Swapping residues in a nanobody against a KTSC domain-containing protein

The target, a KTSC domain-containing protein from Eubacteriales: MDINFNIGFGKIDSLSWDSSLLKIQFSNGEVIVYENITFTEYQQLLSYLTAADKLSIEAMLNEMEMYHVHYVA

The starting nanobody, numbered sequentially along the chain: QVKLQQSGGGLVQPGGSLRLSCAASESFLRMDIMGWYRQAPGNQRELVATIAGRGAAAYADSVKGRFTISRDNAKNTVYLQMNNLEPGDTAVYYCNLKRPSGGGTVPDYWGQGTQVTVSS

Predicted structure:
Amino acid sequence: MDINFNIGFGKIDSLSWDSSLLKIQFSNGEVIVYENITFTEYQQLLSYLTAADKLSIEAMLNEMEMYHVHYVA
Amino acid sequence: QVKLQQSGGGLVQPGGSLRLSCAASESFLRMDIMGWYRQAPGNQRELVATIAGRGAAAYADSVKGRFTISRDNAKNTVYLQMNNLEPGDTAVYYCNLKRPSGGGTVPDYWGQGTQVTVSS
């Protein structure tokens, strides 16, 4: 299912979580991997993406980028 | 049930400053998002600022550079520092906590509201 919201990287095309790694693929072709994400935190992110306003989602993702970002080229 | 108790606010002249406080009855969780909203008479409630669990913040364009949201996790408290206030900032300010369920909902909890009036 497409999860569409606009943030600095464009719309999210896909999300996946495995072994504490959260992978987000954006429609602009960028892929960001967040480390040390528990399964519970992944589920809470999904709740934000389906139910919360855009600014709240942006704040949460900006926080994740501050501390857990690895760029995958 | 999270309870939010607000304090601060009042009457201030244009160009002045105020700091609003919002104390929660429970410790903040990592995925909580706190925020400040405001509502002027006859208008819909609008988002002013948000802050995530580790301090990443976002602001409405109308307050960028003048307002700063911050948090003190030891006191379970979030603050809004409002500088260079303008008459257009006059509103009732509401503290908000969003706590995601992991089941597709993000319940909101609201403070009681604090009046801010900017008038000469």

All structures and outcomes here come from computation, and none has been checked by experiment.

What does A52R do in the nanobody's CDR2?

Result: The design is predicted to bind more weakly. The original alanine rests against the target's helical residues A59, M60 and E63, and with arginine the model finds no reliable binding arrangement. A long, charged side chain may not fit there, even with a glutamate nearby.

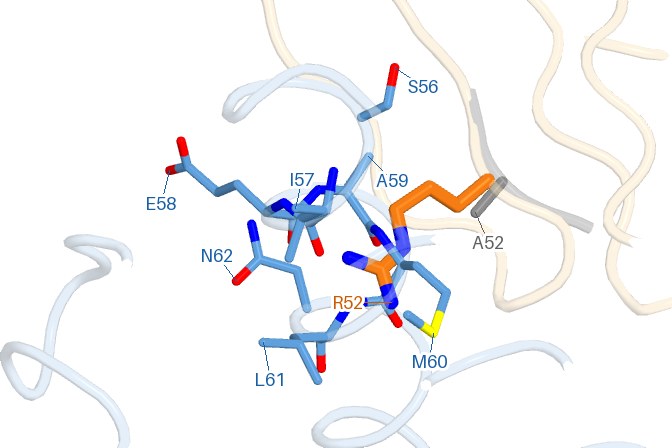
A52R laid onto the earlier pose near target A59, M60 and E63, with the old side chain gray, the new one orange and target residues blue. Throughout, dashed lines are the polar contacts of just the one model drawn; the text goes by what most predictions agree on, which may be fewer bonds.

What about R54N, further along CDR2?

Result: It underperforms the starting baseline in silico. The binder's R54 lies against target E63 and Y67 and hydrogen-bonds to E63 through backbone. With asparagine, the pose becomes uncertain. The shorter, neutral side chain probably cannot match arginine's reach along the aromatic ring or its attraction to an acidic surface.

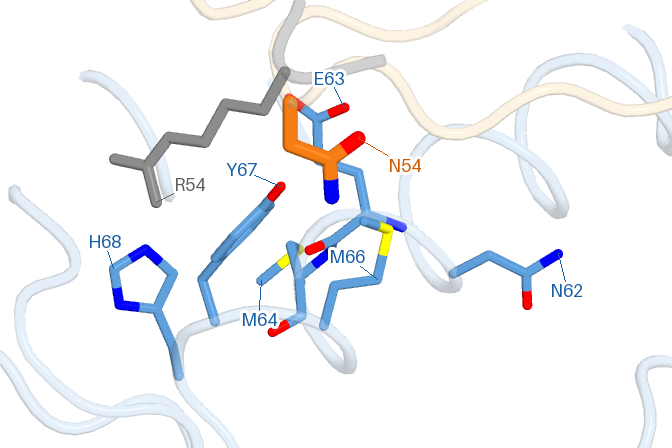
R54N laid onto the earlier pose near target E63 and Y67.

How does A56G affect the same loop?

Result: The swap is predicted to stabilize the complex, and it joins the baseline. Glycine gives up alanine's side-chain contact with target N62 and E63 but keeps the backbone hydrogen bond to E63. New backbone bonds link binder R54 to target Y67 and binder A57 to target N62, although CDR1 loses some contact with target E41. Removing the methyl group may let the loop settle closer to the helix.

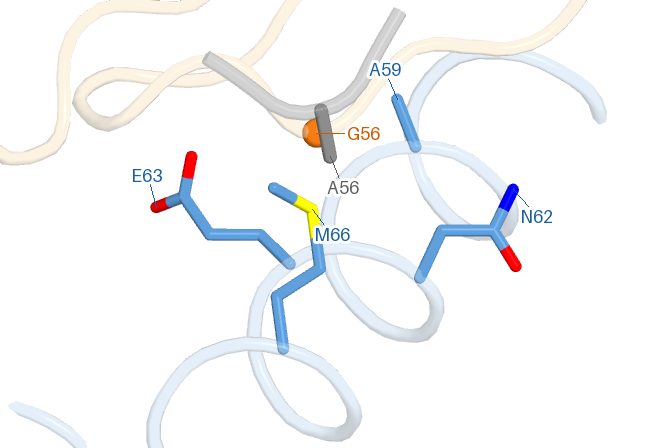
A56G beside target N62 and E63.

What happens when CDR2 takes G53W/A58V?

Result: Together the swaps are predicted to diminish binding. The binder's G53 had a backbone hydrogen bond to target E63, which tryptophan only grazes. Its A58 sat against target L55, E58 and A59, where valine makes no lasting contact. Added bulk may displace the loop, though either swap could be responsible.

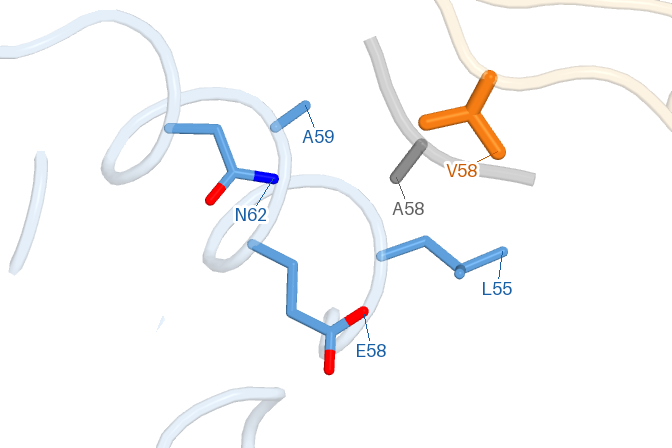
A58V near target L55, E58 and A59.

How does G53K/V106W fare, pairing CDR2 with CDR3?

Result: This design is predicted to bind more weakly than the baseline. The binder's G53 had its backbone bond to target E63, and its V106 touched target S47, Y48 and A51. With both enlarged, the nanobody cannot be placed reliably, so the contacts do not reveal which swap matters.

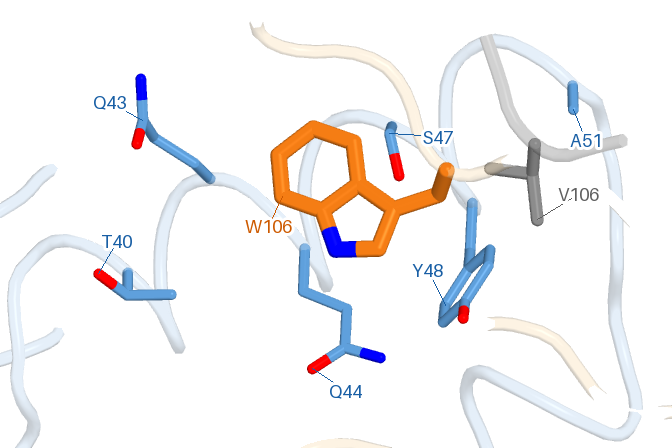
V106W near target S47, Y48 and A51.

What does a hydroxyl do in CDR2, with A58S?

Result: The design underperforms in silico. Serine keeps alanine's contacts with target L55, E58 and A59 and adds hydrogen bonds to N62 and the backbone of A59. Binder R54, meanwhile, loses its backbone bond to target Y67. The contacts do not clearly explain the outcome, but burying a hydroxyl has a cost that new bonds do not always repay.

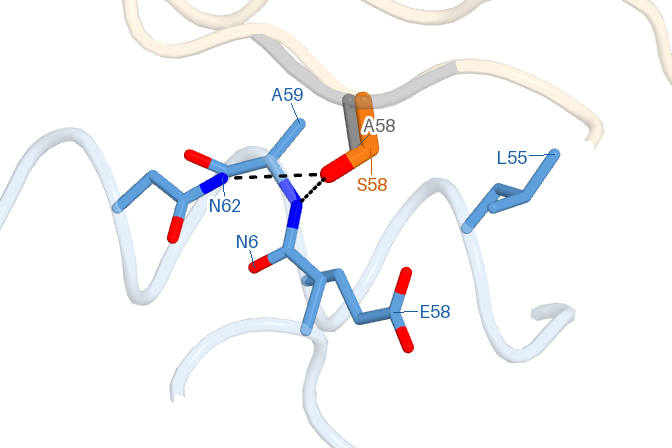
A58S among target L55, E58, A59 and N62.

What comes of A52W/G104N, in CDR2 and CDR3?

Result: The pair is predicted to destabilize the complex severely. In the baseline, binder A52 sits against target M60 and E63, while G104 just brushes target S47 and T50. No dependable pose survives the swaps. Crowding at binder position 52 would agree with the arginine design, but G104N may contribute too.

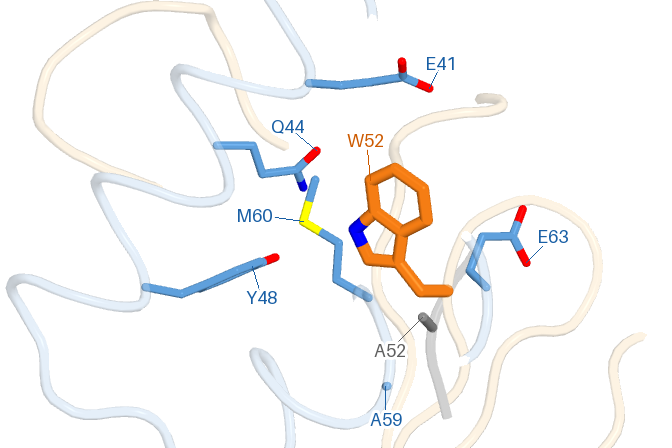
A52W near target M60 and E63.

And an aromatic ring in CDR2, with A58Y?

Result: Tyrosine is predicted to diminish binding. It still reaches target L55 but loses alanine's contacts with E58 and A59. Hydrogen bonds from binder I33 to target Y48 and from binder Y37 to target D53 also disappear, suggesting that the nanobody shifts to accommodate the ring.

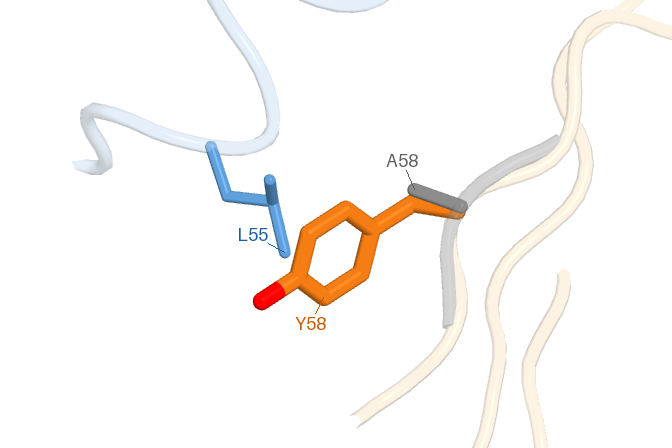
A58Y beside target L55, with the old binder laid onto the new pose.

What does M31L/R54E do across CDR1 and CDR2?

Result: Predicted binding is weaker. The binder's M31 touched target Q44 and made a backbone hydrogen bond to Y48, whereas leucine lies against T40 and E41 and bonds to Q44. Binder I33 and K98 also lose their backbone bonds to target Y48. Glutamate keeps arginine's contacts with target E63 and Y67 but puts like charges together. Either the shift or the repulsion could account for the loss.

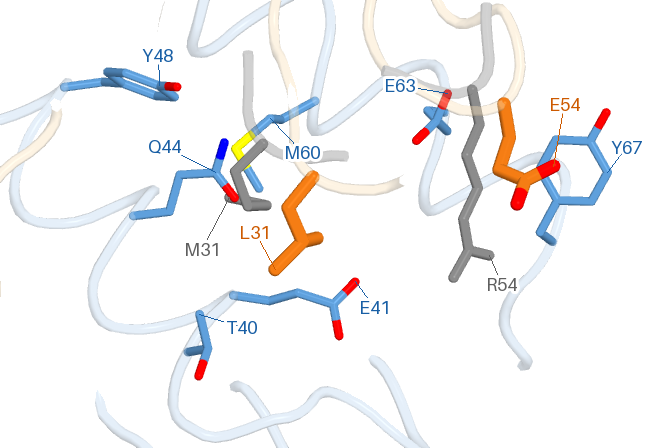
M31L/R54E with target T40, E41, Q44, E63 and Y67.

How does CDR1 respond to L29S/M31W?

Result: The design outperforms the baseline in silico, and both swaps are carried forward. Binder position 29 has no persistent target contact as leucine or serine. Tryptophan keeps methionine's contact with target Q44 and the backbone bond to Y48, and extends over T40 and E41. That broader coverage is a plausible explanation, although neither swap is tested alone.

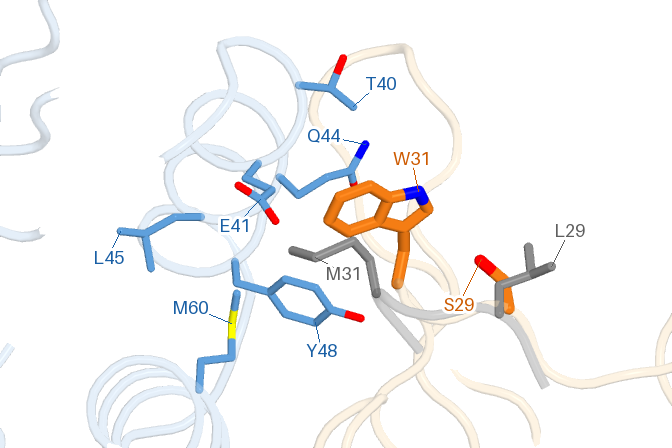
L29S/M31W with target T40, E41, Q44 and Y48.

What is the effect of R99V/V106L in CDR3?

Result: These swaps are predicted to destabilize the complex. The binder's R99 only skimmed target Y48, and valine has no consistent contact. Leucine at binder position 106 retains target Y48 and A51 but loses S47, and binder K98 loses its backbone bond to Y48. The loop may sit less well around that tyrosine, through either swap.

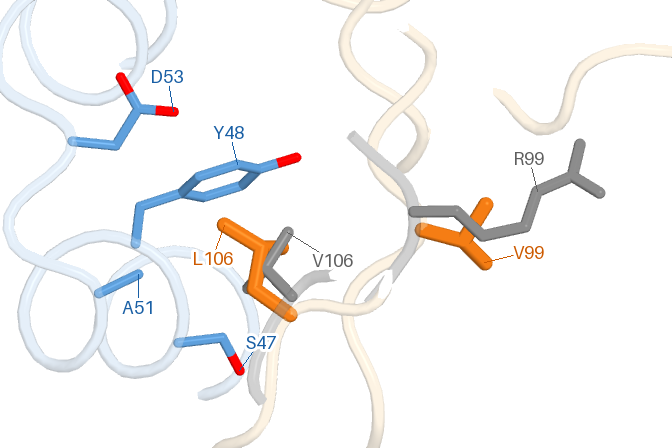
R99V/V106L near target S47, Y48 and A51.

What does G53Y do on its own in CDR2?

Result: It underperforms in silico. The backbone hydrogen bond to target E63 remains, but the ring adds no contact, and neighboring binder A52 loses touch with target A59 and M60. Along with the tryptophan and lysine designs, this suggests that a large side chain here disturbs the loop.

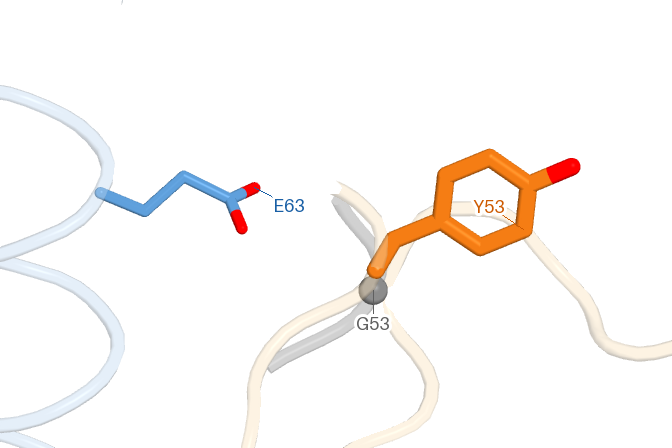
G53Y beside target E63.

Where does W31S/A58V, in CDR1 and CDR2, leave the design?

Result: It is predicted to bind far more weakly. The binder's W31 covered target T40, E41 and Q44, and its A58 met target L55, E58 and A59. After the swaps, the model cannot settle on a pose. Removing a broad ring in one loop while crowding another may weaken both patches, but their shares cannot be separated.

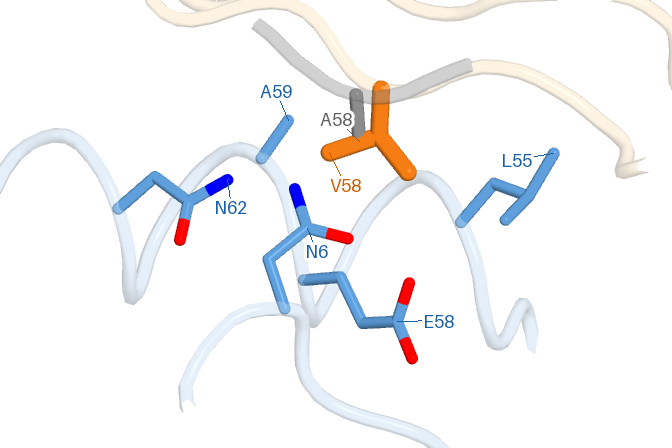
A58V near target L55, E58 and A59.

What happens with G55L in CDR2?

Result: Leucine is predicted to diminish binding sharply. It keeps glycine's backbone bond to target E63 and gains contact with target M66 and Y67. However, binder A52 and R54 no longer lie against E63, and binder G53 loses its bond to it. The new hydrophobic contact seems to come at the expense of the loop's hold on that glutamate.

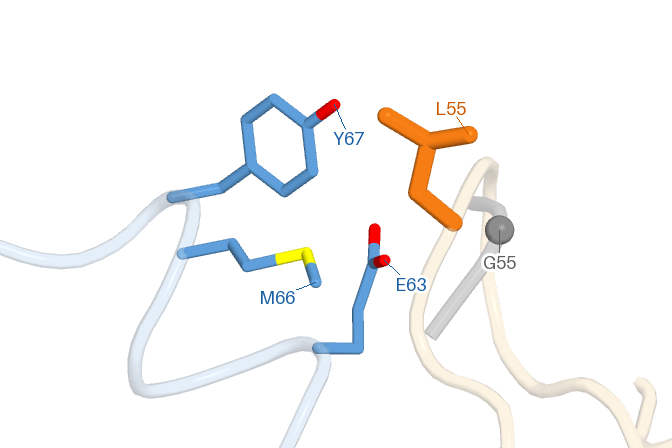
G55L with target E63, M66 and Y67.

What does I33M change in CDR1?

Result: The design is predicted to bind much more tightly and becomes the baseline. Methionine touches the same target residues as isoleucine, Y48, S56 and M60, but without the backbone bond to Y48. Binder W31 moves its backbone bond from target Y48 to Q44, while binder P100 gains contact with target T40 and binder V106 with Q44. The contacts alone do not explain the size of the gain, though a flexible, unbranched side chain may fit this largely hydrophobic spot better.

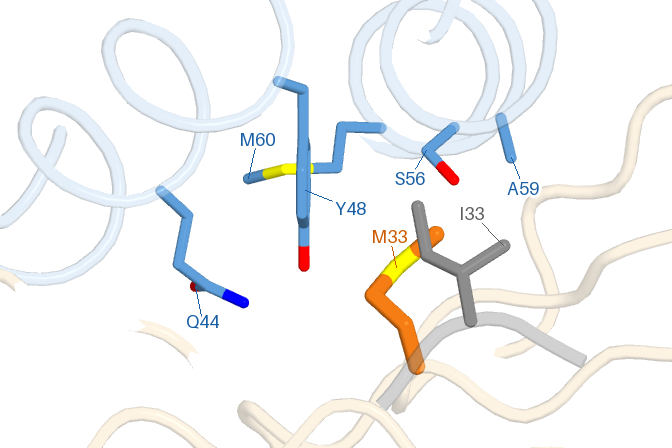
I33M among target Y48, S56 and M60.

How does G56L play out in CDR2?

Result: It underperforms in silico by a wide margin. The binder's G56 had a backbone hydrogen bond to target E63, and leucine leaves no trustworthy pose. Since even alanine fares worse than glycine here, there is probably little room for a side chain.

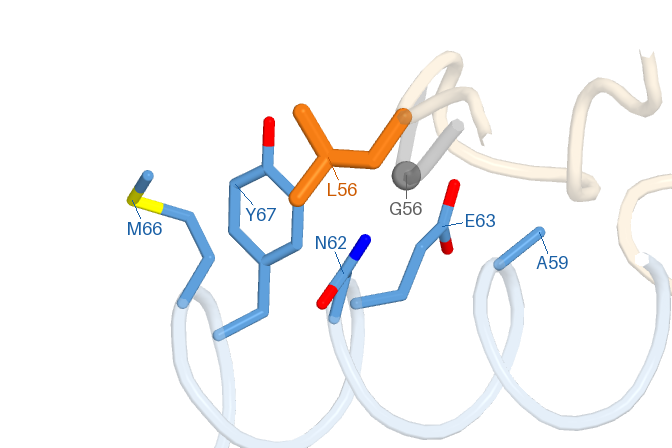
G56L near target N62, E63 and M66.

What if CDR2's arginine changes places, with R54G/G56R?

Result: The exchange is predicted to destabilize the complex greatly. In the baseline, binder R54 forms salt bridges with target E41 and E63, lies against Y67 and hydrogen-bonds to H68, while binder G56 bonds to E63 through backbone. The new design has no reliable pose. It removes a well-connected side chain and fills an apparently tight spot, and either could be costly.

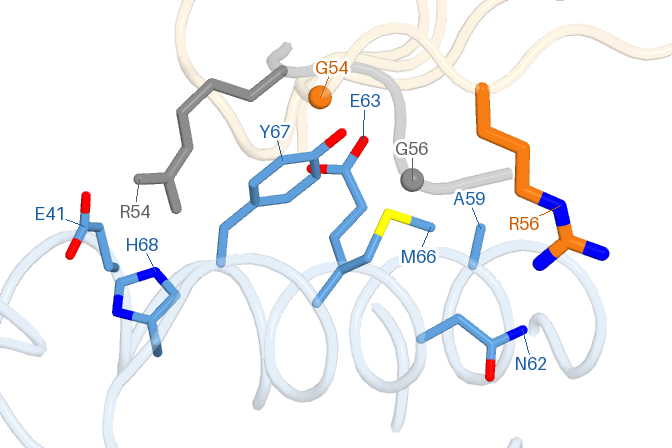
R54G/G56R near target E41, E63, Y67 and H68.

The best design overall carries L29S/M31W/I33M/A56G. Its interface is modelled with confidence, and it is predicted to bind much more tightly than the starting nanobody.

Its sequence: QVKLQQSGGGLVQPGGSLRLSCAASESFSRWDMMGWYRQAPGNQRELVATIAGRGGAAYADSVKGRFTISRDNAKNTVYLQMNNLEPGDTAVYYCNLKRPSGGGTVPDYWGQGTQVTVSS

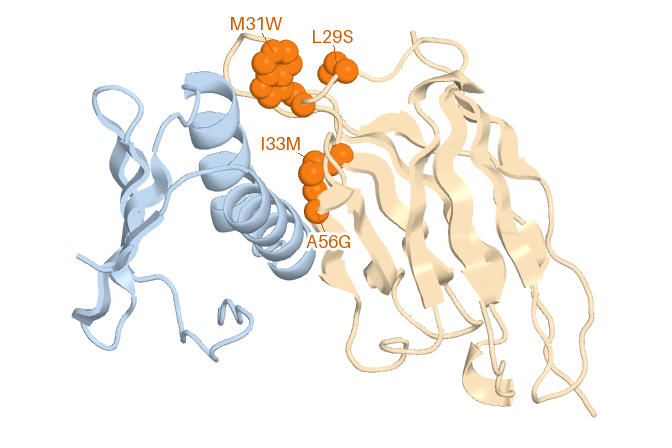
The final complex, with the target pale blue, the binder pale orange and side chains that differ from the start as orange spheres.

Against this target, the predictions favor a compact CDR2 whose backbone can hydrogen-bond to target N62, E63 and Y67. That means glycine at binder positions 53, 55 and 56 and alanine at 52 and 58. The loop's long side chain is best kept as arginine at 54, which pairs with target E41 and E63 and lies along Y67.

In CDR1, the clearest preference is for flexible, hydrophobic methionine at 33, against target Y48, S56 and M60. Tryptophan at 31, near target T40 and Q44, is also favored, though it arrived together with serine at 29. Binder R30 adds a salt bridge to target E41, framework L47 meets target L55, and K98, P100 and V106 in CDR3 cover target T40, Q44 and Y48.

The predictions argue against adding bulk to CDR2's small residues or replacing its arginine, and give no support to enlarging binder V106. They also caution against choosing a swap for its new contacts alone, since serine at binder position 58 and leucine at 55 both add contacts yet are predicted to weaken binding.